The starting design was a 64-residue minibinder against a cupin domain-containing protein from Burkholderiales genera incertae sedis.

Target sequence: MSFVQHAVRFSVANPGSFEALMEHRFFHPALDRAASGKLFLREAMRLTGAEISMNRMPPGRAVPFMHRHRVNEEIYIFIAGEGEFQVDDEHFRVRAGTVVRVDPVAARSWRATGAAPLDYIVIQVPAGGYVGAGAIDDGVLLDKKPAWSPNAPVDAPTA

Starting design: MKEKRQATAKERQEVEAAFWIAYQVMSDDDVSDEEKEEVVGKLKAYLDELDEEGIVDIIVFEEE

Co-folded model of the target and the binder:
């Protein structure tokens, strides 16, 4: 069953908690292996301007590679746990509430350093792709008034 | 080398998935050095195949 529901002009995802990420498995034929702890949203929700993933890194684990991108900048939003982040020759602590933006060309890696898992969201967008730089006229106020449920809210559909 | 093109959303996701699997294997103390070497080799071969297809948005391995 899908954790995403699509409507005409929007979609809703209910993947569960970050703990539940360990139940989201995927297999890669070229590596002949499966893994868990990462959930990709771009294809699942039909995102058009970003790739977004939800991630859980178990305690003591590390990305053992430096890597970079050709086009996209990345934004790392740390939700829980403690870790260390490295960009080129600079390294620093990360924790809940830390946000790191990394230029495409910069080499980066990170690790979980605390006793709890490191939970984070990664957003990948084309560098320089944000529309409306310098102007706040993209938002439009409507005359339509909100109409809330008279009773408890209904849940979004689940798969 | 083939003519370069933009990776599709699915191709980018597949590269990220391969990286994620490799990191999990490489950082797992219960995995033998031989198996770690095998996974790294498969990852490099996979990325080389994509480079031969001319995909330009794919993450680049750089040797230190």

All structures and binding effects described here were computed, not measured.

The binder's first helix carried most of the interface. Its Trp20 lay against target Phe26, Gly37 and Lys38 and hydrogen-bonded to the Ser36 backbone, while binder Ile21 nestled among target Phe26, His28, Leu31, Arg33 and Ala35. Further along, binder Tyr23 and Met26 met the target loop around Val63 and Pro64. The second helix covered target Leu31 and Arg33, and the C-terminal loop ran beside target Phe65 to Arg70.

## Variant 1: V25M/E62P

V25M/E62P was predicted to make little difference to binding. In the first helix, Met25 rested on target Arg33, which valine had only grazed. In the binder's terminal loop, Pro62 traded a salt bridge to target Arg68 for contact with Met66. Neither mutation was kept.

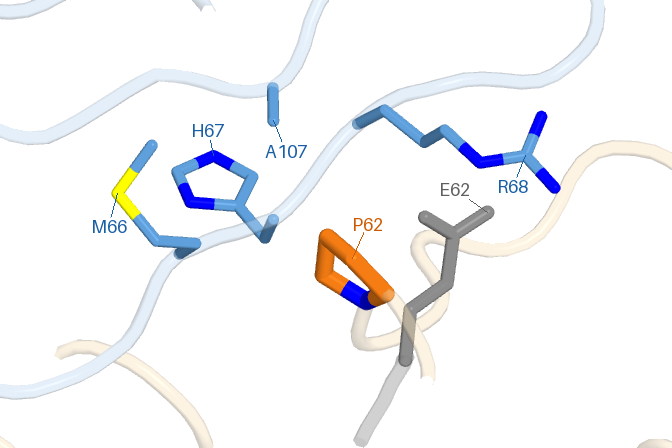
E62P near target Met66, His67 and Arg68, with the old side chain gray, the new one orange and target residues blue. The close-ups each come from a single predicted structure, whose polar contacts are dashed; the description keeps to bonds found in a majority of the models.

## Variant 2: A22V/Y23F

Given A22V/Y23F, binding was expected to stay about the same. Binder Val22 reached target Phe65, while Phe23, lacking the tyrosine hydroxyl, kept target Val63 and exchanged Met57 and Ala62 for Pro64. This largely nonpolar patch seemed to accept either ring. The starting sequence remained the working design.

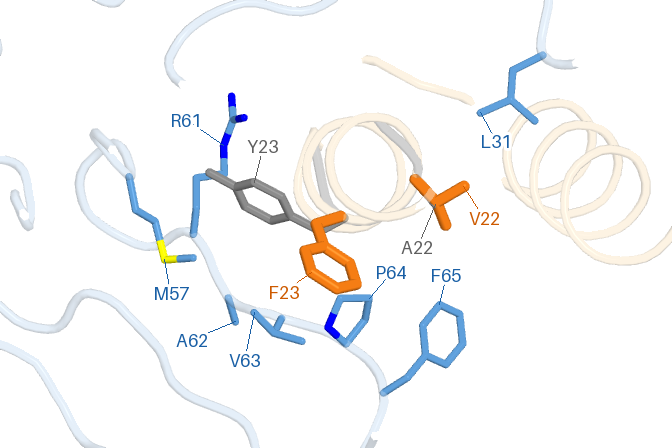
Y23F and A22V beside target Leu31, Met57 and Arg61 to Phe65.

## Variant 3: A17Q/M26Y

A17Q/M26Y strengthened predicted binding. Binder Gln17 lay on target Phe26 and Phe40 as alanine had, and Tyr26 extended its reach from target Pro64 to Phe65. Nearby, binder Gln24 and Ser27 gained hydrogen bonds to target Arg61 and the Ala62 backbone, respectively. A closer fit to that loop may have helped, though neither mutation was tested alone. This became the working design.

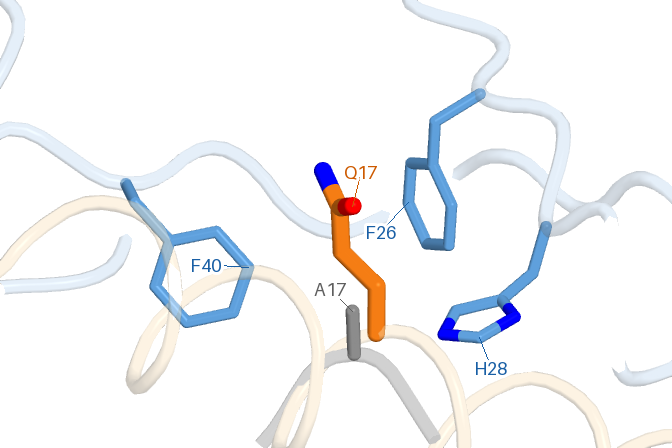
A17Q beside target Phe26, His28 and Phe40.

## Variant 4: Q13V/W20Q/Y26V

Bearing Q13V/W20Q/Y26V, the binder was predicted to bind less strongly. Its Val13 still touched target Phe40. Gln20 preserved the hydrogen bond to target Ser36 but lost Gly37 and Arg56, and Val26 fell short of target Phe65. Replacing the aromatic rings probably left less surface buried, and the variant was dropped.

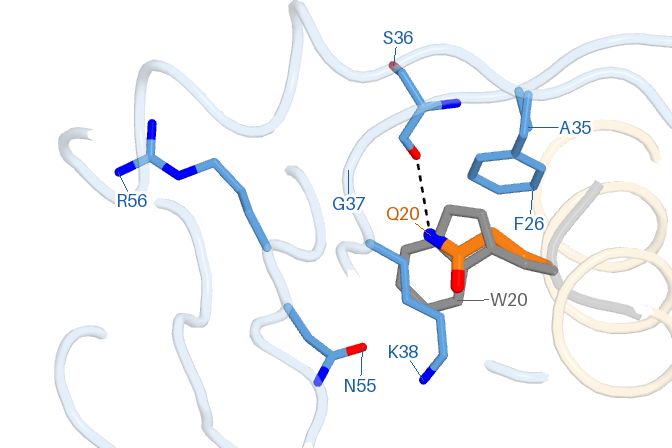
W20Q beside target Phe26, Ser36, Gly37, Lys38 and Arg56.

## Variant 5: I21V/A22V/E38D

When modelled, I21V/A22V/E38D appeared to impair binding. The shorter Val21 no longer reached target Phe26, His28 or Ala34, whereas Val22 added target Phe65 and Asp38 retained a salt bridge to target Arg33. Since A22V had been tolerated earlier, underfilling around binder position 21 was a plausible cause. The working design stood.

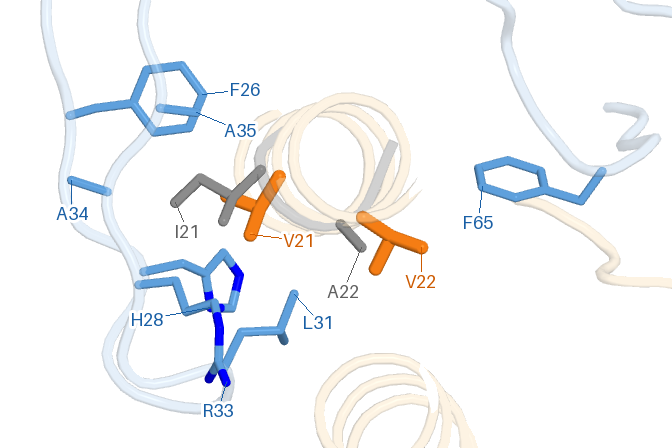
I21V and A22V among target Phe26, His28, Leu31, Arg33 and Phe65.

## Variant 6: W20T/Y26W

With W20T/Y26W, computed affinity fell. Binder Trp26 covered target Pro64 and Phe65 as tyrosine had. Thr20 kept target Phe26 and Lys38 but gave up Gly37, Arg56 and the Ser36 hydrogen bond, suggesting that a small side chain could not stand in for the broad indole. The pair was discarded.

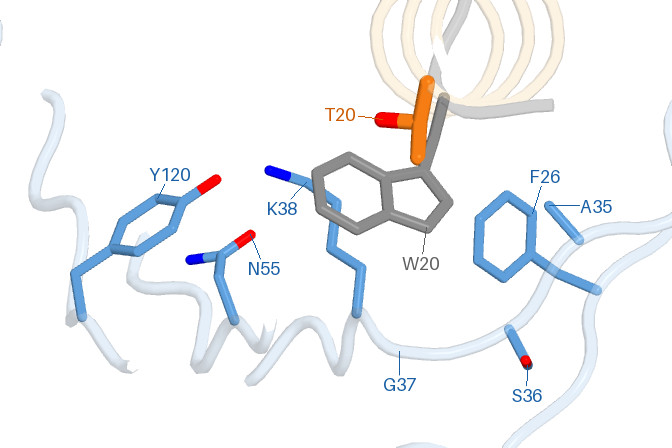
W20T beside target Phe26, Ser36, Gly37 and Lys38.

## Variant 7: Q17M/I21L

For Q17M/I21L, the prediction was much worse binding, and neither mutation was kept. Binder Gln17 and Ile21 had both leaned on target Phe26. The variant could not be placed reliably, so its contacts were unknown. Leucine's different branching may have fitted poorly, but its effect could not be separated from methionine's.

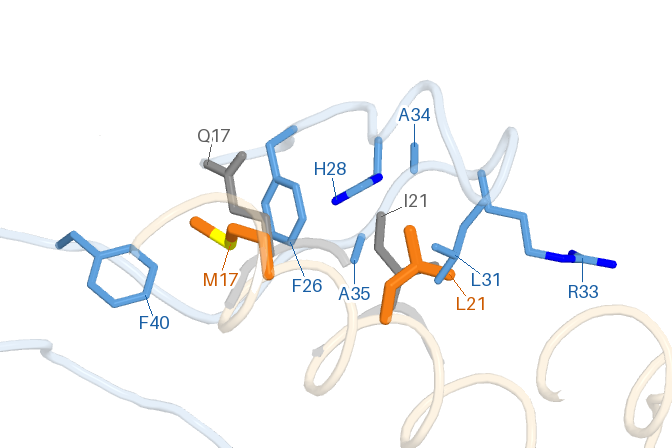
I21L and Q17M with target Phe26, His28, Leu31 and Phe40.

## Variant 8: W20Y/I21F

Given W20Y/I21F, expected binding was greatly diminished, and the pair was rejected. No dependable arrangement emerged to explain the loss. The original binder residues had together covered target Phe26 and the stretch from Arg33 to Lys38, where a smaller ring at position 20 and a bulkier residue at 21 may have been mismatched.

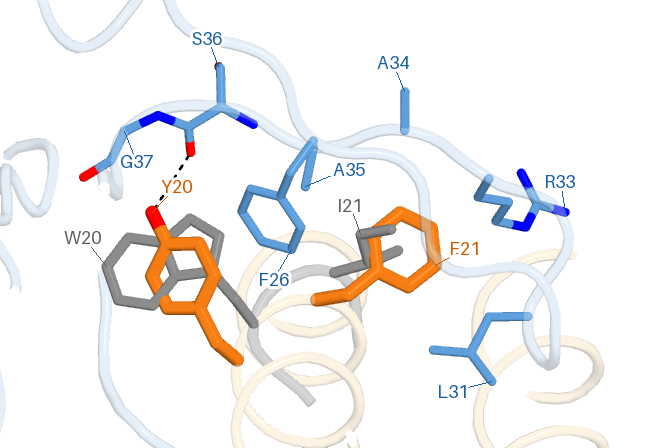
W20Y and I21F with target Phe26, Leu31 and Arg33 to Gly37.

## Variant 9: V39R/Y46L

V39R/Y46L, in the second helix, sharply weakened predicted binding and left the binder's placement uncertain. Val39 had touched target Leu31 and Arg33, so arginine there may have met charge repulsion. Tyr46 had rested on target His28 and Ala30, hydrogen-bonding to the histidine as a leucine side chain cannot. Both mutations were dropped.

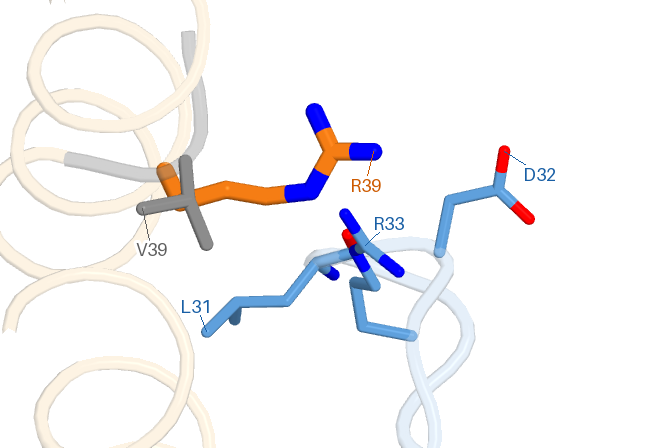
V39R with target Leu31, Asp32 and Arg33.

## Variant 10: E14Y/Y23K

Carrying E14Y/Y23K, the binder was predicted to bind far less strongly. Its position 14 kept a backbone hydrogen bond to target His28. Lys23 held target Val63 and reached Trp110 but lost Pro64 and Phe65; a charge probably sat poorly on this nonpolar surface. The working design was unchanged.

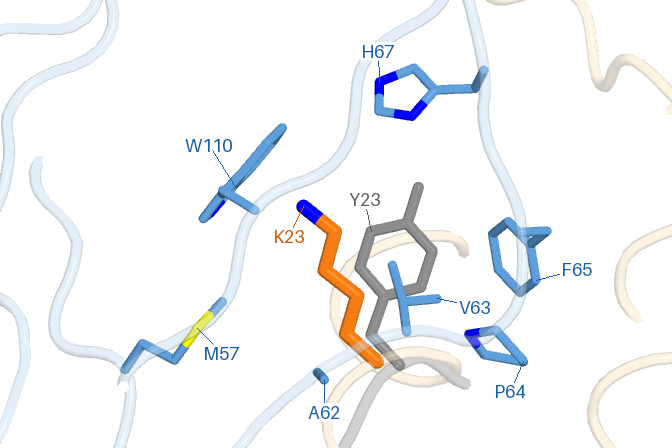
Y23K beside target Val63, Pro64, Phe65 and Trp110.

## Variant 11: E14Q/Q17E/I21L

As modelled, E14Q/Q17E/I21L severely impaired binding and was set aside. With no trustworthy structure, the cause stayed open. Glu17 may have put a charge against target Phe26 and Phe40, and the recurrence of I21L in a large loss cast suspicion on leucine without isolating it.

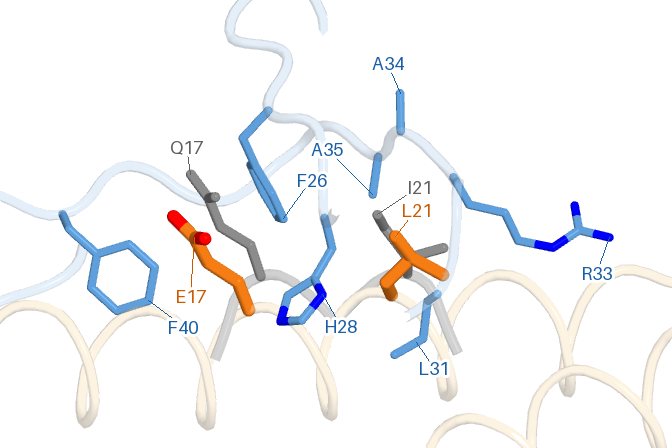
I21L and Q17E with target Phe26, His28, Leu31 and Phe40.

## Variant 12: E16F/E35D

With E16F/E35D, predicted affinity dropped steeply, and no reliable binding mode was found. Binder Glu16 had touched target Phe40 and hydrogen-bonded to Gln124, while Glu35 had formed a salt bridge with target Arg33. Phenylalanine lacks the polar group for the former bond, and aspartate may have been too short for the latter. Neither was retained.

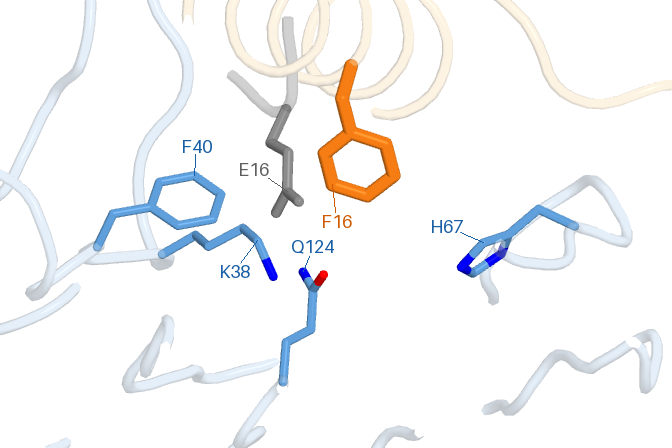
E16F with target Lys38, Phe40, His67 and Gln124.

## Variant 13: Q13I/E14D/K42Q

The prediction for Q13I/E14D/K42Q was far worse binding, and the variant was dropped. Local contacts did not explain this: Ile13 and Asp14 kept target Phe40 and His28, respectively, and Gln42 replaced a like-charge approach to target Arg33 with a hydrogen bond. Elsewhere, binder Gln24 lost its bond to target Arg61, and Tyr26 left target Phe65.

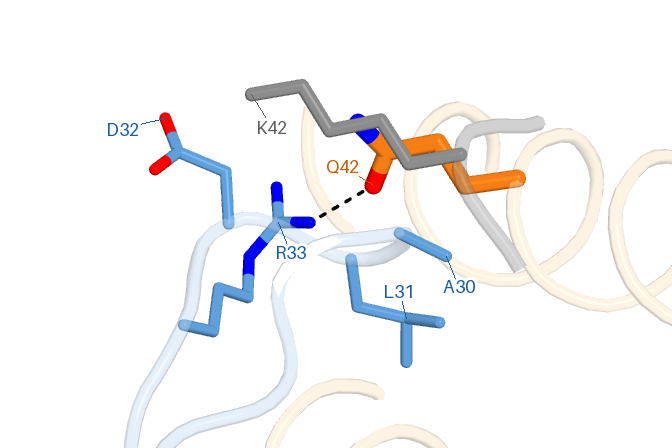
K42Q beside target Ala30 to Arg33.

## Variant 14: Q13N/E35K

Given Q13N/E35K, binding was expected to be much weaker. Binder Asn13 stayed on target Phe40, but the charge reversal at position 35 removed the salt bridge to target Arg33, which lysine scarcely contacted. Exchanging attraction for repulsion was a likely contributor. The working design was retained.

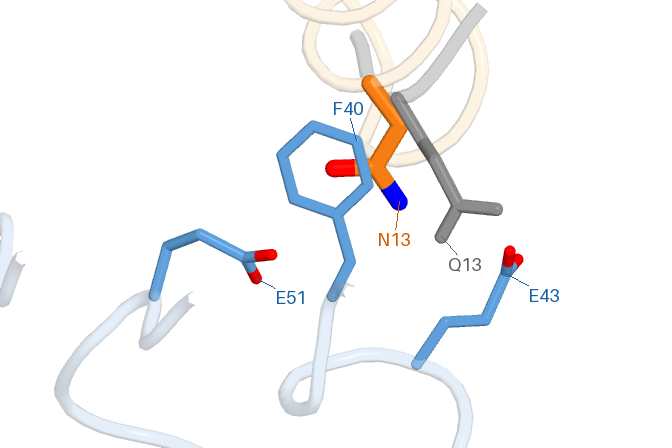
Q13N beside target Phe40, Glu43 and Glu51.

## Variant 15: L43F/I58D

L43F/I58D strengthened computed binding, and both mutations joined the working design. In the second helix, Phe43 only brushed target Leu31, as leucine had. In the terminal loop, Ile58 had offered just a backbone hydrogen bond to target Arg70. Asp58 bonded to target His69 and Asn72 and to the backbone from Arg70 to Asn72. A short carboxylate seemed well suited to these hydrogen-bond donors, although it was not tested alone.

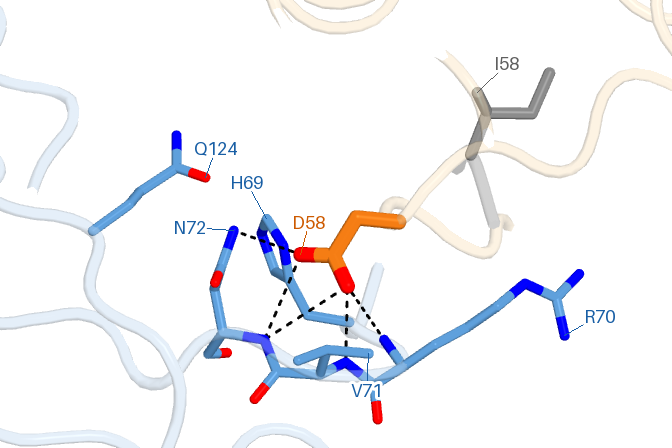
I58D beside target His69 to Asn72, with the old binder laid onto the new pose.

## Variant 16: Q13R/E14Q/Y23I

Bearing Q13R/E14Q/Y23I, the binder was predicted to bind more strongly. Arg13 kept target Phe40 and added a salt bridge to Glu43, while Gln14 preserved the backbone bond to target His28. Ile23 stayed on target Val63 and exchanged Met57 and Ala62 for Pro64. Charge pairing and nonpolar fit may both have contributed, and all three mutations were kept.

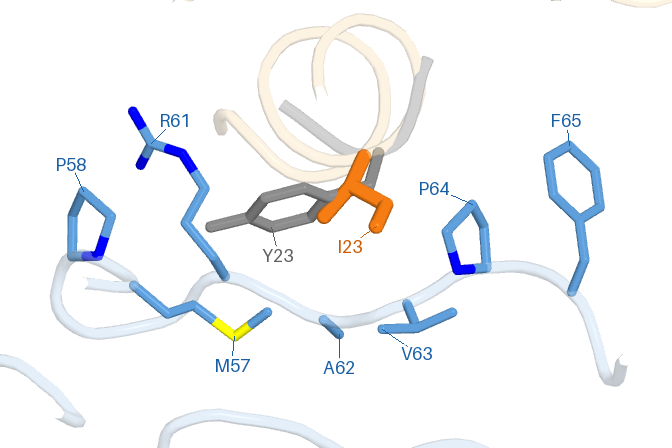
Y23I beside target Met57, Ala62, Val63 and Pro64.

## The final design and the target's preferences

Variant 16 was the best overall, carrying Q13R/E14Q/A17Q/Y23I/M26Y/L43F/I58D. It was predicted to bind far better than the starting design, with a confidently modelled interface.

Final design: MKEKRQATAKERRQVEQAFWIAIQVYSDDDVSDEEKEEVVGKFKAYLDELDEEGIVDDIVFEEE

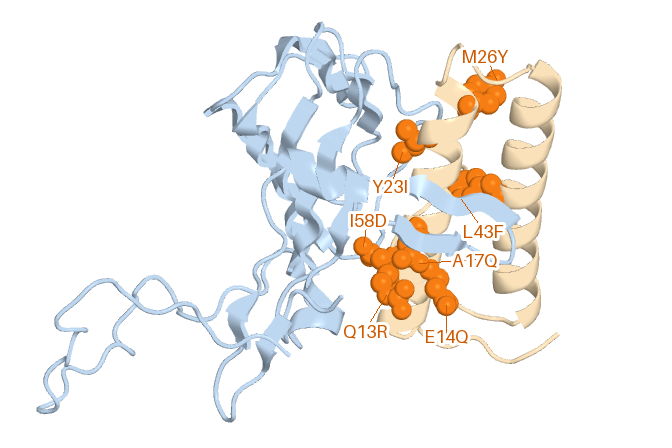
The final complex, with the target pale blue, the binder pale orange and side chains that differ from the start as orange spheres.

The predictions favored a first helix anchored by Trp20 and Ile21 around target Phe26, with Gln17 lying across target Phe26 and Phe40. Against the target's Arg61 to Phe65 loop, they favored an uncharged, hydrophobic residue at binder position 23, tyrosine at 26, and hydrogen-bonding groups at 24 and 27. Binder Phe43 also reached target Phe65 in the final complex. The bond from binder Gln24 to target Arg61 was lost in every weaker variant that could be placed.

Around this core, the preferred binder residues complemented the target's polar groups: arginine at 13 for target Glu43, glutamate at 16 for target Gln124, glutamates at 35 and 38 for target Arg33, and aspartate at 58 for the target's His69 to Asn72 loop. Because mutations always came in groups, these assignments remained inferences. On that basis, the predictions argued against replacing binder Trp20 or Ile21, even conservatively, removing the polar groups at 16 and 46, or placing positive charge at 23, 35 or 39.